Client: An isoleucine sits on a strand of bacterial phosphate propanoyltransferase, in a patch of strands and loops that mixes greasy and polar side chains. What would a 72-residue minibinder need to hold on there?

The target is: MYPSVRPMNSQRFLVEVSARHIHLSEPHCAEIFGKGYELKKIKDLSQPGLFACQETVDIQIGQETLKEIRVVGPLRSRTQIEISRTDAHHLKTDAPLRLSGDLEDSQGCAVIGPQGVANLKEGLITAKRHLHLNPEEAQKLNLKNGQEISIKIKGERELIFHKVTTRVDPSYKAAVHLDTDEGNAAGIKGRGEGEIKTSLRGGRPKAADEAIS

The starting binder is: DDAVDEAIRELREFGERYPKQRELAEALVEALEAGRDGISPERIEELQRLLYRAVLAAAAGTFDLERTKAEI

Computed backbone of the complex, before any changes:
């Protein structure tokens, strides 16, 4: 039913800024760092099983280079590089706006490490903001995979991000991921809190339904 | 000046990160020191880009240290 004054869903969840980084396939890792090379973890990331590595790479398109891009483990089946729009400008490229895993026909580049260079035909994307959820979290929030939502960030640079894509997978843990341009716009250094903006259910201003919880 | 000093620092860091290119990086440092007072920012940038081209050439099996040094 629809109460006259709907409490906003005040459920808050982690918002993280994801700086530019690369996920490597095993063959590319071997090519860049050496056969049999093992990535060295420096810290776990909020998503279970993911970790930041001591290793970095440089990438190059034409005459332009981005240096010291962090490697994130574990190894994947496909090499993927995620950058901001600002980074894309520095590389003089229009790397497409994509979610992780959506690499078909994306930007290619050279990936440069101490033992060699991997030449990618595709894999460089501008990261699209998203909300990770596992199925239990998605059910509690009444959100579906692929659903676009709005996230409010409170603070000195308060704003609402629209078109945050929900991604549901058993391996995920609730978190919104922003790139560095978005984090700067919202005044977030590394981590912050976000609030889902919900719409009225049933369309009645007086009768508000229960917020997602 | 400050731009030359920064470029030299970056070239030395490059030689540490990419050992196969260390000799080229050292040659570039020497060129920057020798030309310190007259070198343009554009030339410094050109020399730094030469290192990344050398890395790509080495990966392609076409790197020639002496030919590359001749571009300095």
């Amino acid at each position: 039913m629809y109460p006259s004054v709907r409490p906003m869903n005040s459920q808050r969840f982690l918002v993280e800024v994801s700086a530019r980084h690369i996920h490597l396939s095993e063959p590319h890792c071997a090519e860049i760092f050496g056969k049999g090379y093992e990535l060295k973890k420096i810290k776990d990331l909020s998503q279970p099983g993911l970790f930041a590595c001591q290793e970095t790479v440089d990438i190059q398109i034409g005459q332009e280079t981005l240096k010291e891009i962090r490697v994130v483990g574990p190894l994947r089946s496909r090499t993927q590089i995620e950058i901001s729009r600002t980074d894309a400008h520095h590389l003089k490229t229009d790397a497409p706006l994509r979610l992780s895993g959506d690499l078909e026909d994306s930007q290619g580049c050279a990936v440069i490490g101490p033992q060699g260079v991997a030449n990618l035909k595709e894999g460089l994307i501008t990261a699209k903001r998203h909300l990770h959820l596992n199925p239990e979290e998605a059910q509690k929030l009444n959100l579906k995979n692929g659903q676009e939502i709005s996230i409010k960030i409170k603070g000195e640079r308060e704003l609402i991000f629209h078109k945050v894509t929900t991604r549901v997978d058993p391996s995920y843990k609730a978190a919104v991921h922003l790139d560095t341009d978005e984090g700067n716009a919202a005044g977030i250094k590394g981590r912050g809190e976000g609030e889902i903006k919900t719409s009225l259910r049933g369309g009645r201003p007086k009768a508000a339904d229960e917020a997602i919880s | 000046d400050d731009a030359v000093d920064e470029a030299i620092r970056e070239l030395r860091e490059f030689g540490e990160r990419y050992p196969k290119q260390r000799e080229l990086a050292e040659a570039l440092v020497e060129a920057l020191e020798a030309g310190r007072d007259g070198i343009s920012p554009e030339r410094i940038e050109e020399l730094q880009r030469l290192l990344y081209r050398a890395v790509l050439a080495a990966a392609a099996g076409t790197f020639d240290l002496e030919r590359t040094k001749a571009e300095i």

Consultant: That isoleucine is the target's I112. Every structure and binding outcome here comes from prediction, and none from measurement. Each round compares one mutation of the binder with the reference, the best design so far. We begin with the starting binder, which has no reliable placement on the target.

Client: What does R49H do, in the binder's third helix?

Consultant: It is predicted to weaken binding. Histidine is shorter than arginine and usually uncharged, but neither version settles convincingly on the target, so I cannot point to a lost contact. R49 stays.

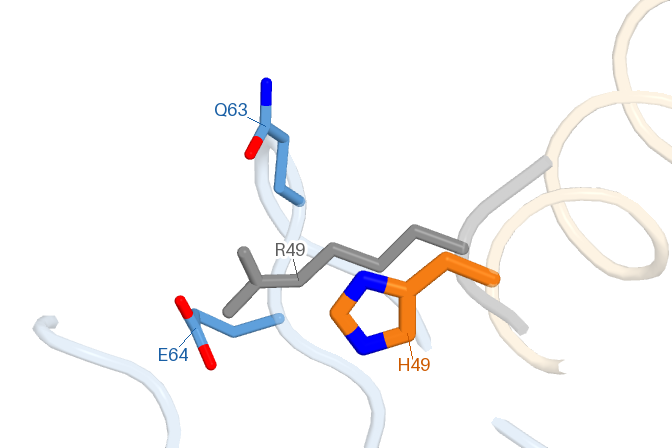
Binder mutation R49H, with the old side chain in gray, the new one in orange and target residues Q63 and E64 in blue. Each close-up shows one of several predicted models, with close polar atoms joined by dashes; a bond that most other predictions lack is treated as absent in the text.

Client: And L56T, further along that helix?

Consultant: This too is expected to weaken binding. Threonine offers less hydrophobic surface than leucine and suits a helix less well. Either could matter, though both poses are too uncertain to tell.

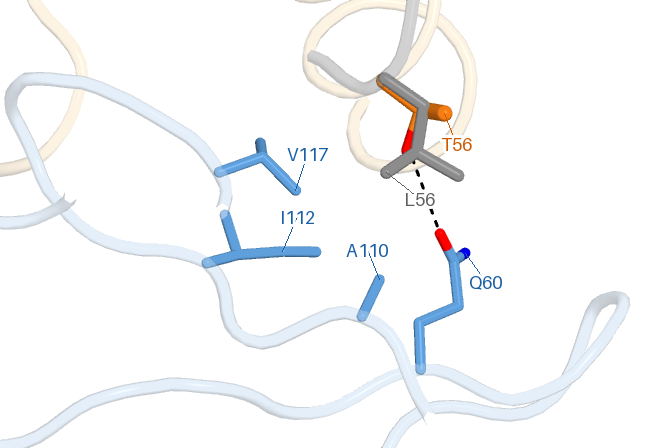
Binder mutation L56T, with target residues Q60, A110, I112 and V117.

Client: What about P19F, in the second helix?

Consultant: The prediction is weaker binding. A large aromatic group replaces a residue that restrains the backbone, but with no dependable pose for either design, the cause remains open.

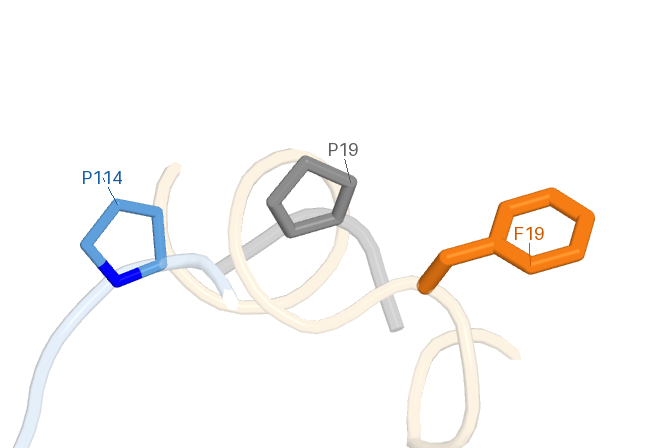
Binder mutation P19F, beside target residue P114.

Client: How does Y18Q fare, in the loop just before it?

Consultant: It is predicted to weaken binding. Glutamine keeps the ability to form hydrogen bonds and gives up the aromatic ring. That hints that the ring is useful, although there are no trustworthy contacts to confirm it.

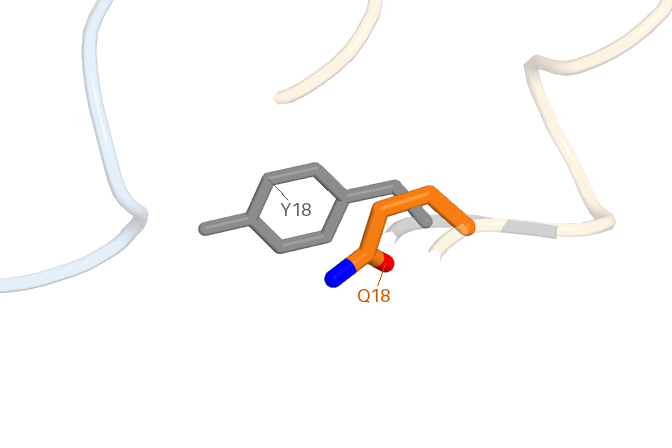
Binder mutation Y18Q, with the old binder laid onto the new pose and no target residue near enough to draw.

Client: Suppose the first helix takes R17I?

Consultant: Modelled binding weakens. A long, positively charged side chain becomes a branched, greasy one. The binder's position is unresolved before and after, so no particular interaction explains the loss.

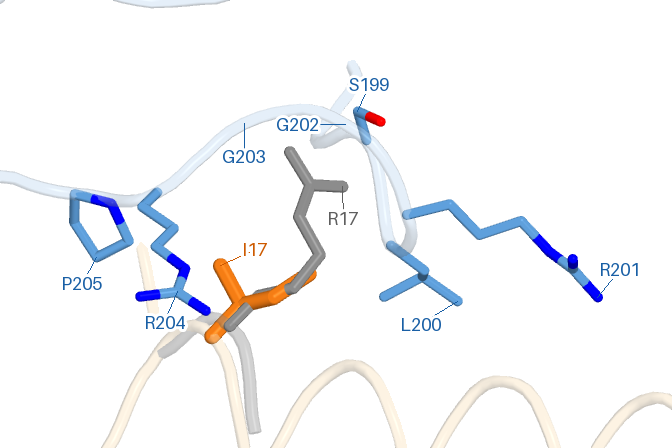
Binder mutation R17I, with the old binder laid onto the new pose and target residues S199 through P205.

Client: What happens with Y52E, in the third helix?

Consultant: It is expected to weaken binding, leaving the starting design as the reference. The mutation removes a ring and adds a negative charge, and the uncertain poses cannot separate those effects.

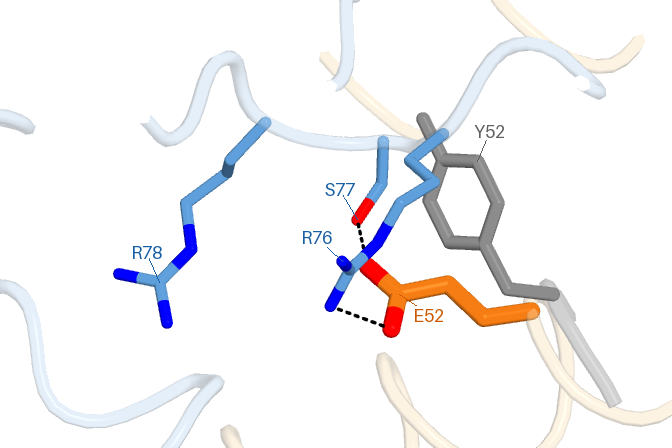
Binder mutation Y52E, with the old binder laid onto the new pose and target residues R76, S77 and R78.

Client: And Q21F, in the second helix?

Consultant: That is predicted to strengthen binding. The binder now takes a credible pose, with its new phenylalanine resting against V117 on a target strand. Valine's side chain has nothing to offer glutamine's amide but suits a nonpolar ring, so this hydrophobic contact plausibly anchors the binder. Q21F is carried forward in the new reference.

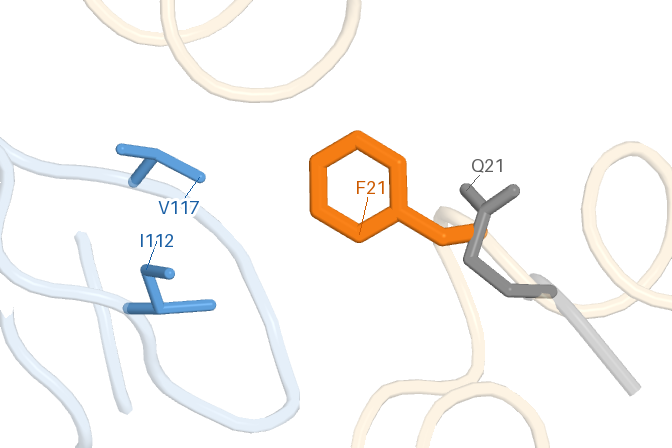
Binder mutation Q21F, with target residues I112 and V117.

Client: What does K20R do, right next door?

Consultant: Predicted binding is essentially unchanged. The lysine only grazes the target's P114 and G116, and the arginine just brushes its G116 and V117. Exchanging one positive side chain for another at the rim seems to matter little, and the reference keeps K20.

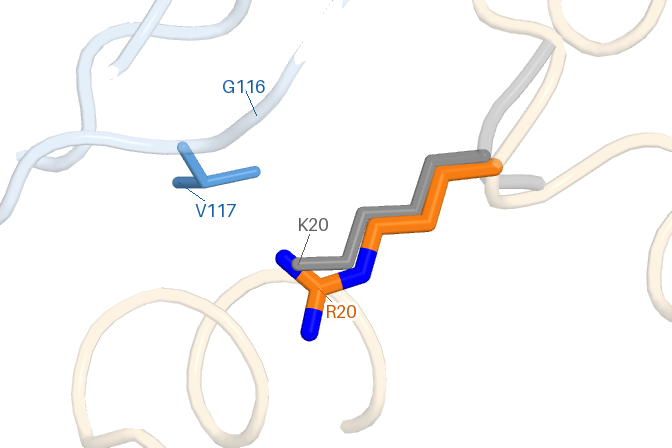
Binder mutation K20R, with target residues G116 and V117.

Client: How about A59V, in the third helix?

Consultant: It is predicted to weaken binding sharply. The alanine lies against N119 on a target strand, and with valine the binder loses its reliable placement. I infer that a methyl group fits this close approach, while a branched side chain crowds it.

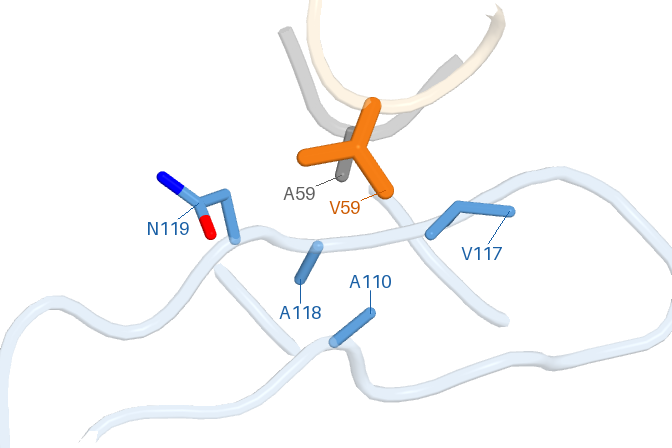
Binder mutation A59V, with target residues A110, V117, A118 and N119.

Client: And A59E at the same position?

Consultant: Again, computed binding is much weaker. Glutamate could in principle hydrogen bond to the target's N119, but the alanine's packing gives way to an uncertain pose. Extra bulk is a likely cause, perhaps with the added cost of burying a charge.

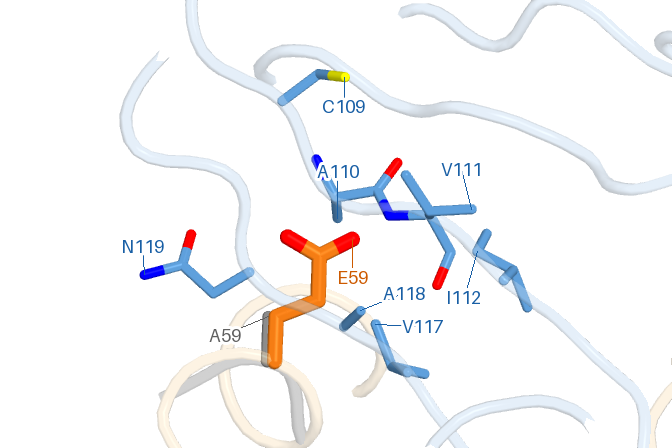
Binder mutation A59E, with the variant laid onto the earlier design's pose, near target residues C109 through I112 and V117 through N119.

Client: What about A59L?

Consultant: Leucine is also expected to weaken binding, though less severely. No dependable pose replaces the one with alanine against the target's N119. Leucine is uncharged and more comfortable in a helix than valine, which may soften the penalty, but it still appears too big.

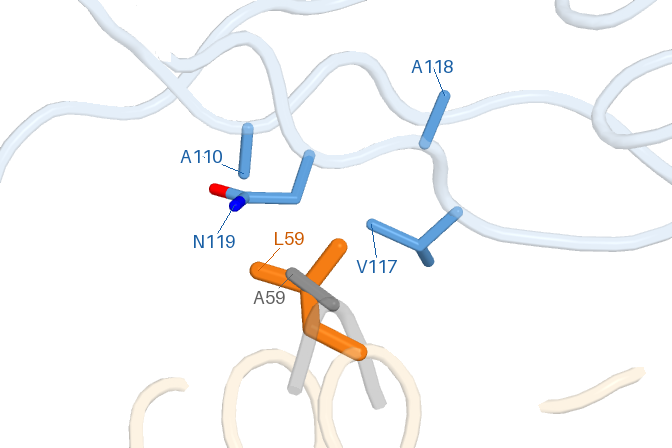
Binder mutation A59L, with target residues A110, V117, A118 and N119.

Client: Back in the binder's loop, what does Y18F do?

Consultant: It is predicted to strengthen binding greatly, and it joins Q21F in the reference. The tyrosine hydrogen bonds to both the backbone and side chain of the target's D58, and lies against D58, I112, G113 and P114. Phenylalanine gives up those bonds and the P114 contact, keeping the rest of the packing. Elsewhere, binder R17 loses a hydrogen bond to target T56, and binder E13 comes near the similarly charged target E68.

Those changes look like costs, so the contacts do not explain the gain. Possibly the ring sits better without a hydroxyl that must shed water and line up with partners. A hydrogen bond in a model is not always a net benefit.

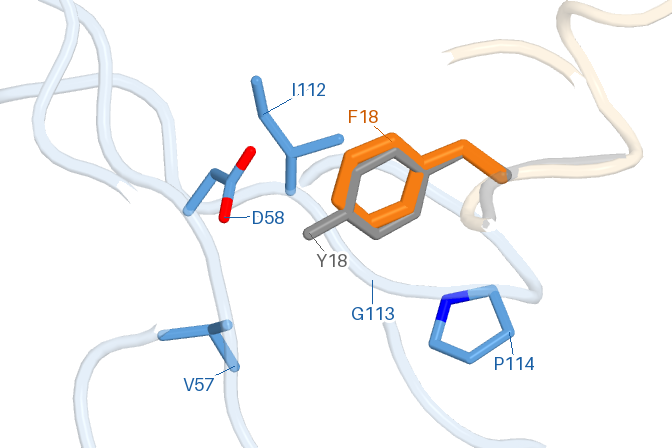
Binder mutation Y18F, with target residues V57, D58, I112, G113 and P114.

Client: How does A59H fare on that reference?

Consultant: It weakens predicted binding by a wide margin. Alanine still meets the target's N119 in the reference, whereas the histidine variant has no convincing placement. A rigid ring fits the same reading as the other replacements: there seems to be little spare room.

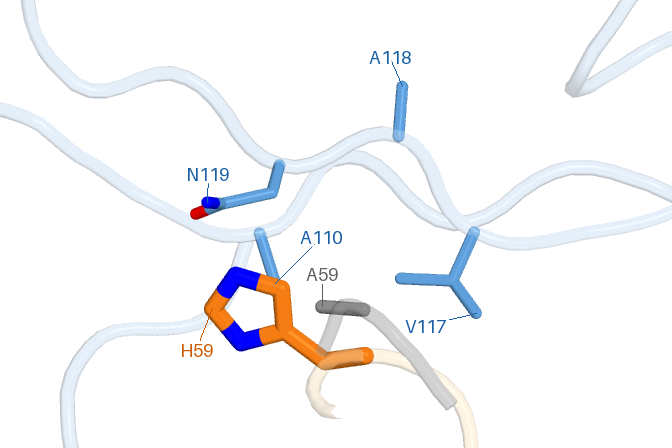
Binder mutation A59H, with target residues A110, V117, A118 and N119.

Client: And Y52F, in the third helix?

Consultant: Binding is predicted to stay about the same. Either ring lies against the target's Q60 and Q63, and the hydrogen bond to Q60 survives, since it comes from the binder's backbone. This hydroxyl appears dispensable, but removing it brings no clear benefit, so the reference is unchanged.

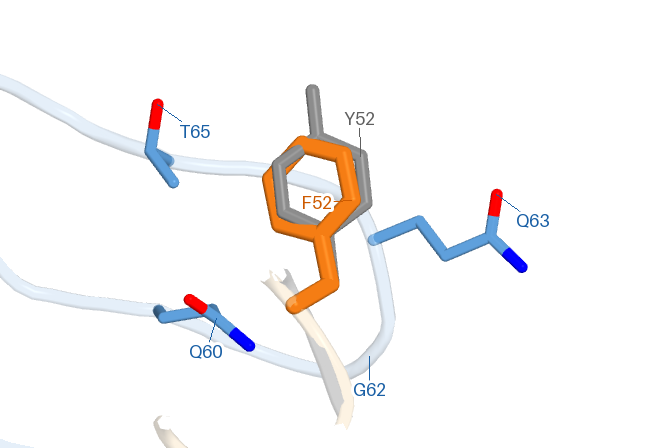
Binder mutation Y52F, with target residues Q60, G62, Q63 and T65.

Client: What comes of R17H, in the first helix?

Consultant: It is expected to weaken binding greatly. The arginine forms a salt bridge with the target's D58, and with histidine the whole pose becomes doubtful. Being shorter and mostly neutral, histidine probably supplies neither the reach nor the charge to pair with that aspartate.

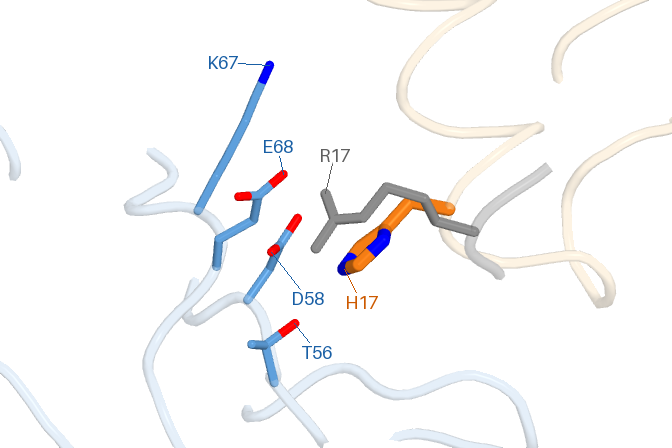
Binder mutation R17H, with target residues T56, D58, K67 and E68.

Client: What about Y52R?

Consultant: This is predicted to strengthen binding, and it enters the reference. Arginine keeps the backbone hydrogen bond to target Q60 and the packing against Q60 and Q63, and adds hydrogen bonds to both the backbone and side chain of Q63. Its long stem seems to stand in for the ring while its tip donates to the target's loop, something the earlier glutamate could not do. Binder L56 also gains contact with target Q60, while binder F14 loses contact with target I112, so the benefit may not be purely local.

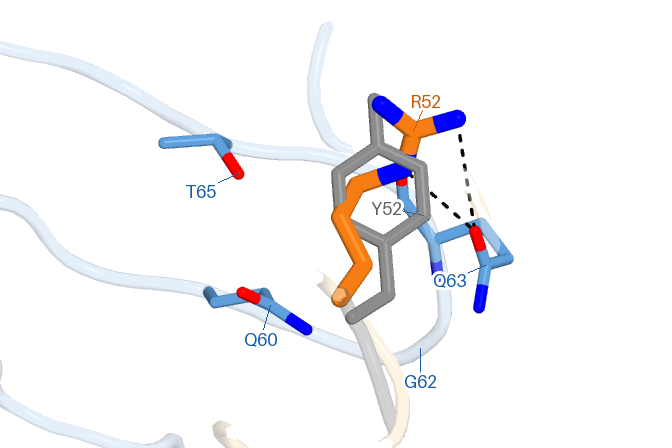
Binder mutation Y52R, with target residues Q60, G62, Q63 and T65.

Client: And F21Y, in the second helix?

Consultant: The prediction is far weaker binding, so F21 stays. Both rings rest on the target's V117, although binder L56 loses its contact with target Q60. The hydroxyl may be poorly accommodated and shift the binder, but the contacts alone hardly account for so large a drop.

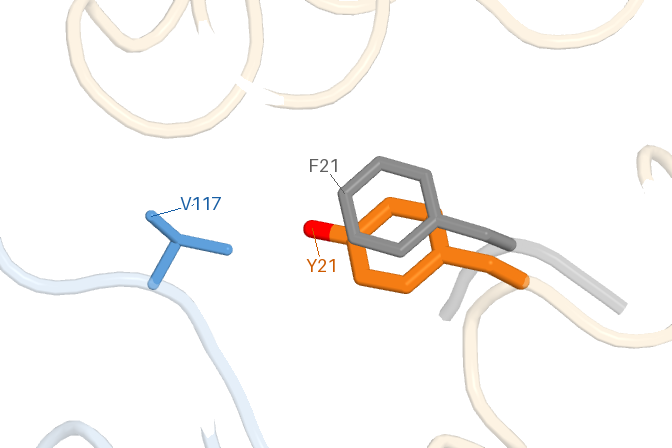
Binder mutation F21Y, beside target residue V117.

Client: Which design comes out best overall?

Consultant: The one carrying Q21F, Y18F and Y52R. It is predicted to bind far more strongly than the start, and its interface is modelled with confidence.

Its sequence is: DDAVDEAIRELREFGERFPKFRELAEALVEALEAGRDGISPERIEELQRLLRRAVLAAAAGTFDLERTKAEI

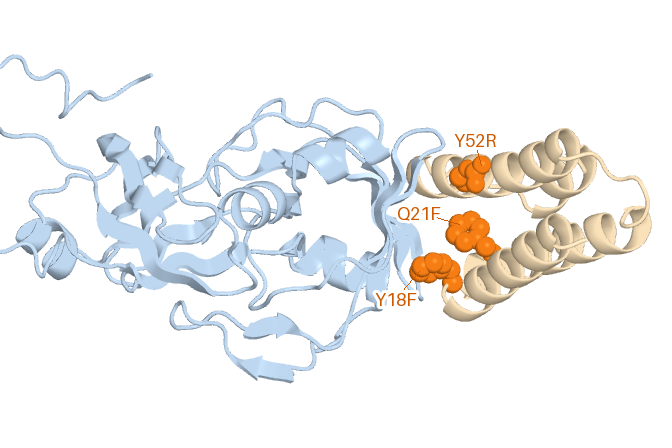
The whole final complex, with the target in pale blue, the binder in pale orange and the side chains from Y18F, Q21F and Y52R as orange spheres.

Client: So what does this target want from a binder?

Consultant: The predictions favor a hydrophobic center flanked by arginines. Binder F18 covers the target's D58, I112 and G113, and binder F21 meets its V117. At both positions, phenylalanine does better than tyrosine or glutamine. On one flank, binder R17 brings a long, positive side chain to target D58. On the other, binder R52 combines packing and hydrogen bonding at target Q60 and Q63. Binder position 59, against target N119, favors a side chain as small as alanine.

Supporting contacts run from binder P19 to target P114, from binder R49 to target Q63, and from binder L56 to target Q60 and G62, though these positions are varied only before a reliable pose emerges. Binder V55 touches target Q60 and I112, and binder A58 touches target V117, but neither is tested by mutation.

The predictions argue against adding bulk at binder position 59, putting a hydroxyl on the rings at 18 or 21, giving up the arginine at 17, or placing glutamate at 52.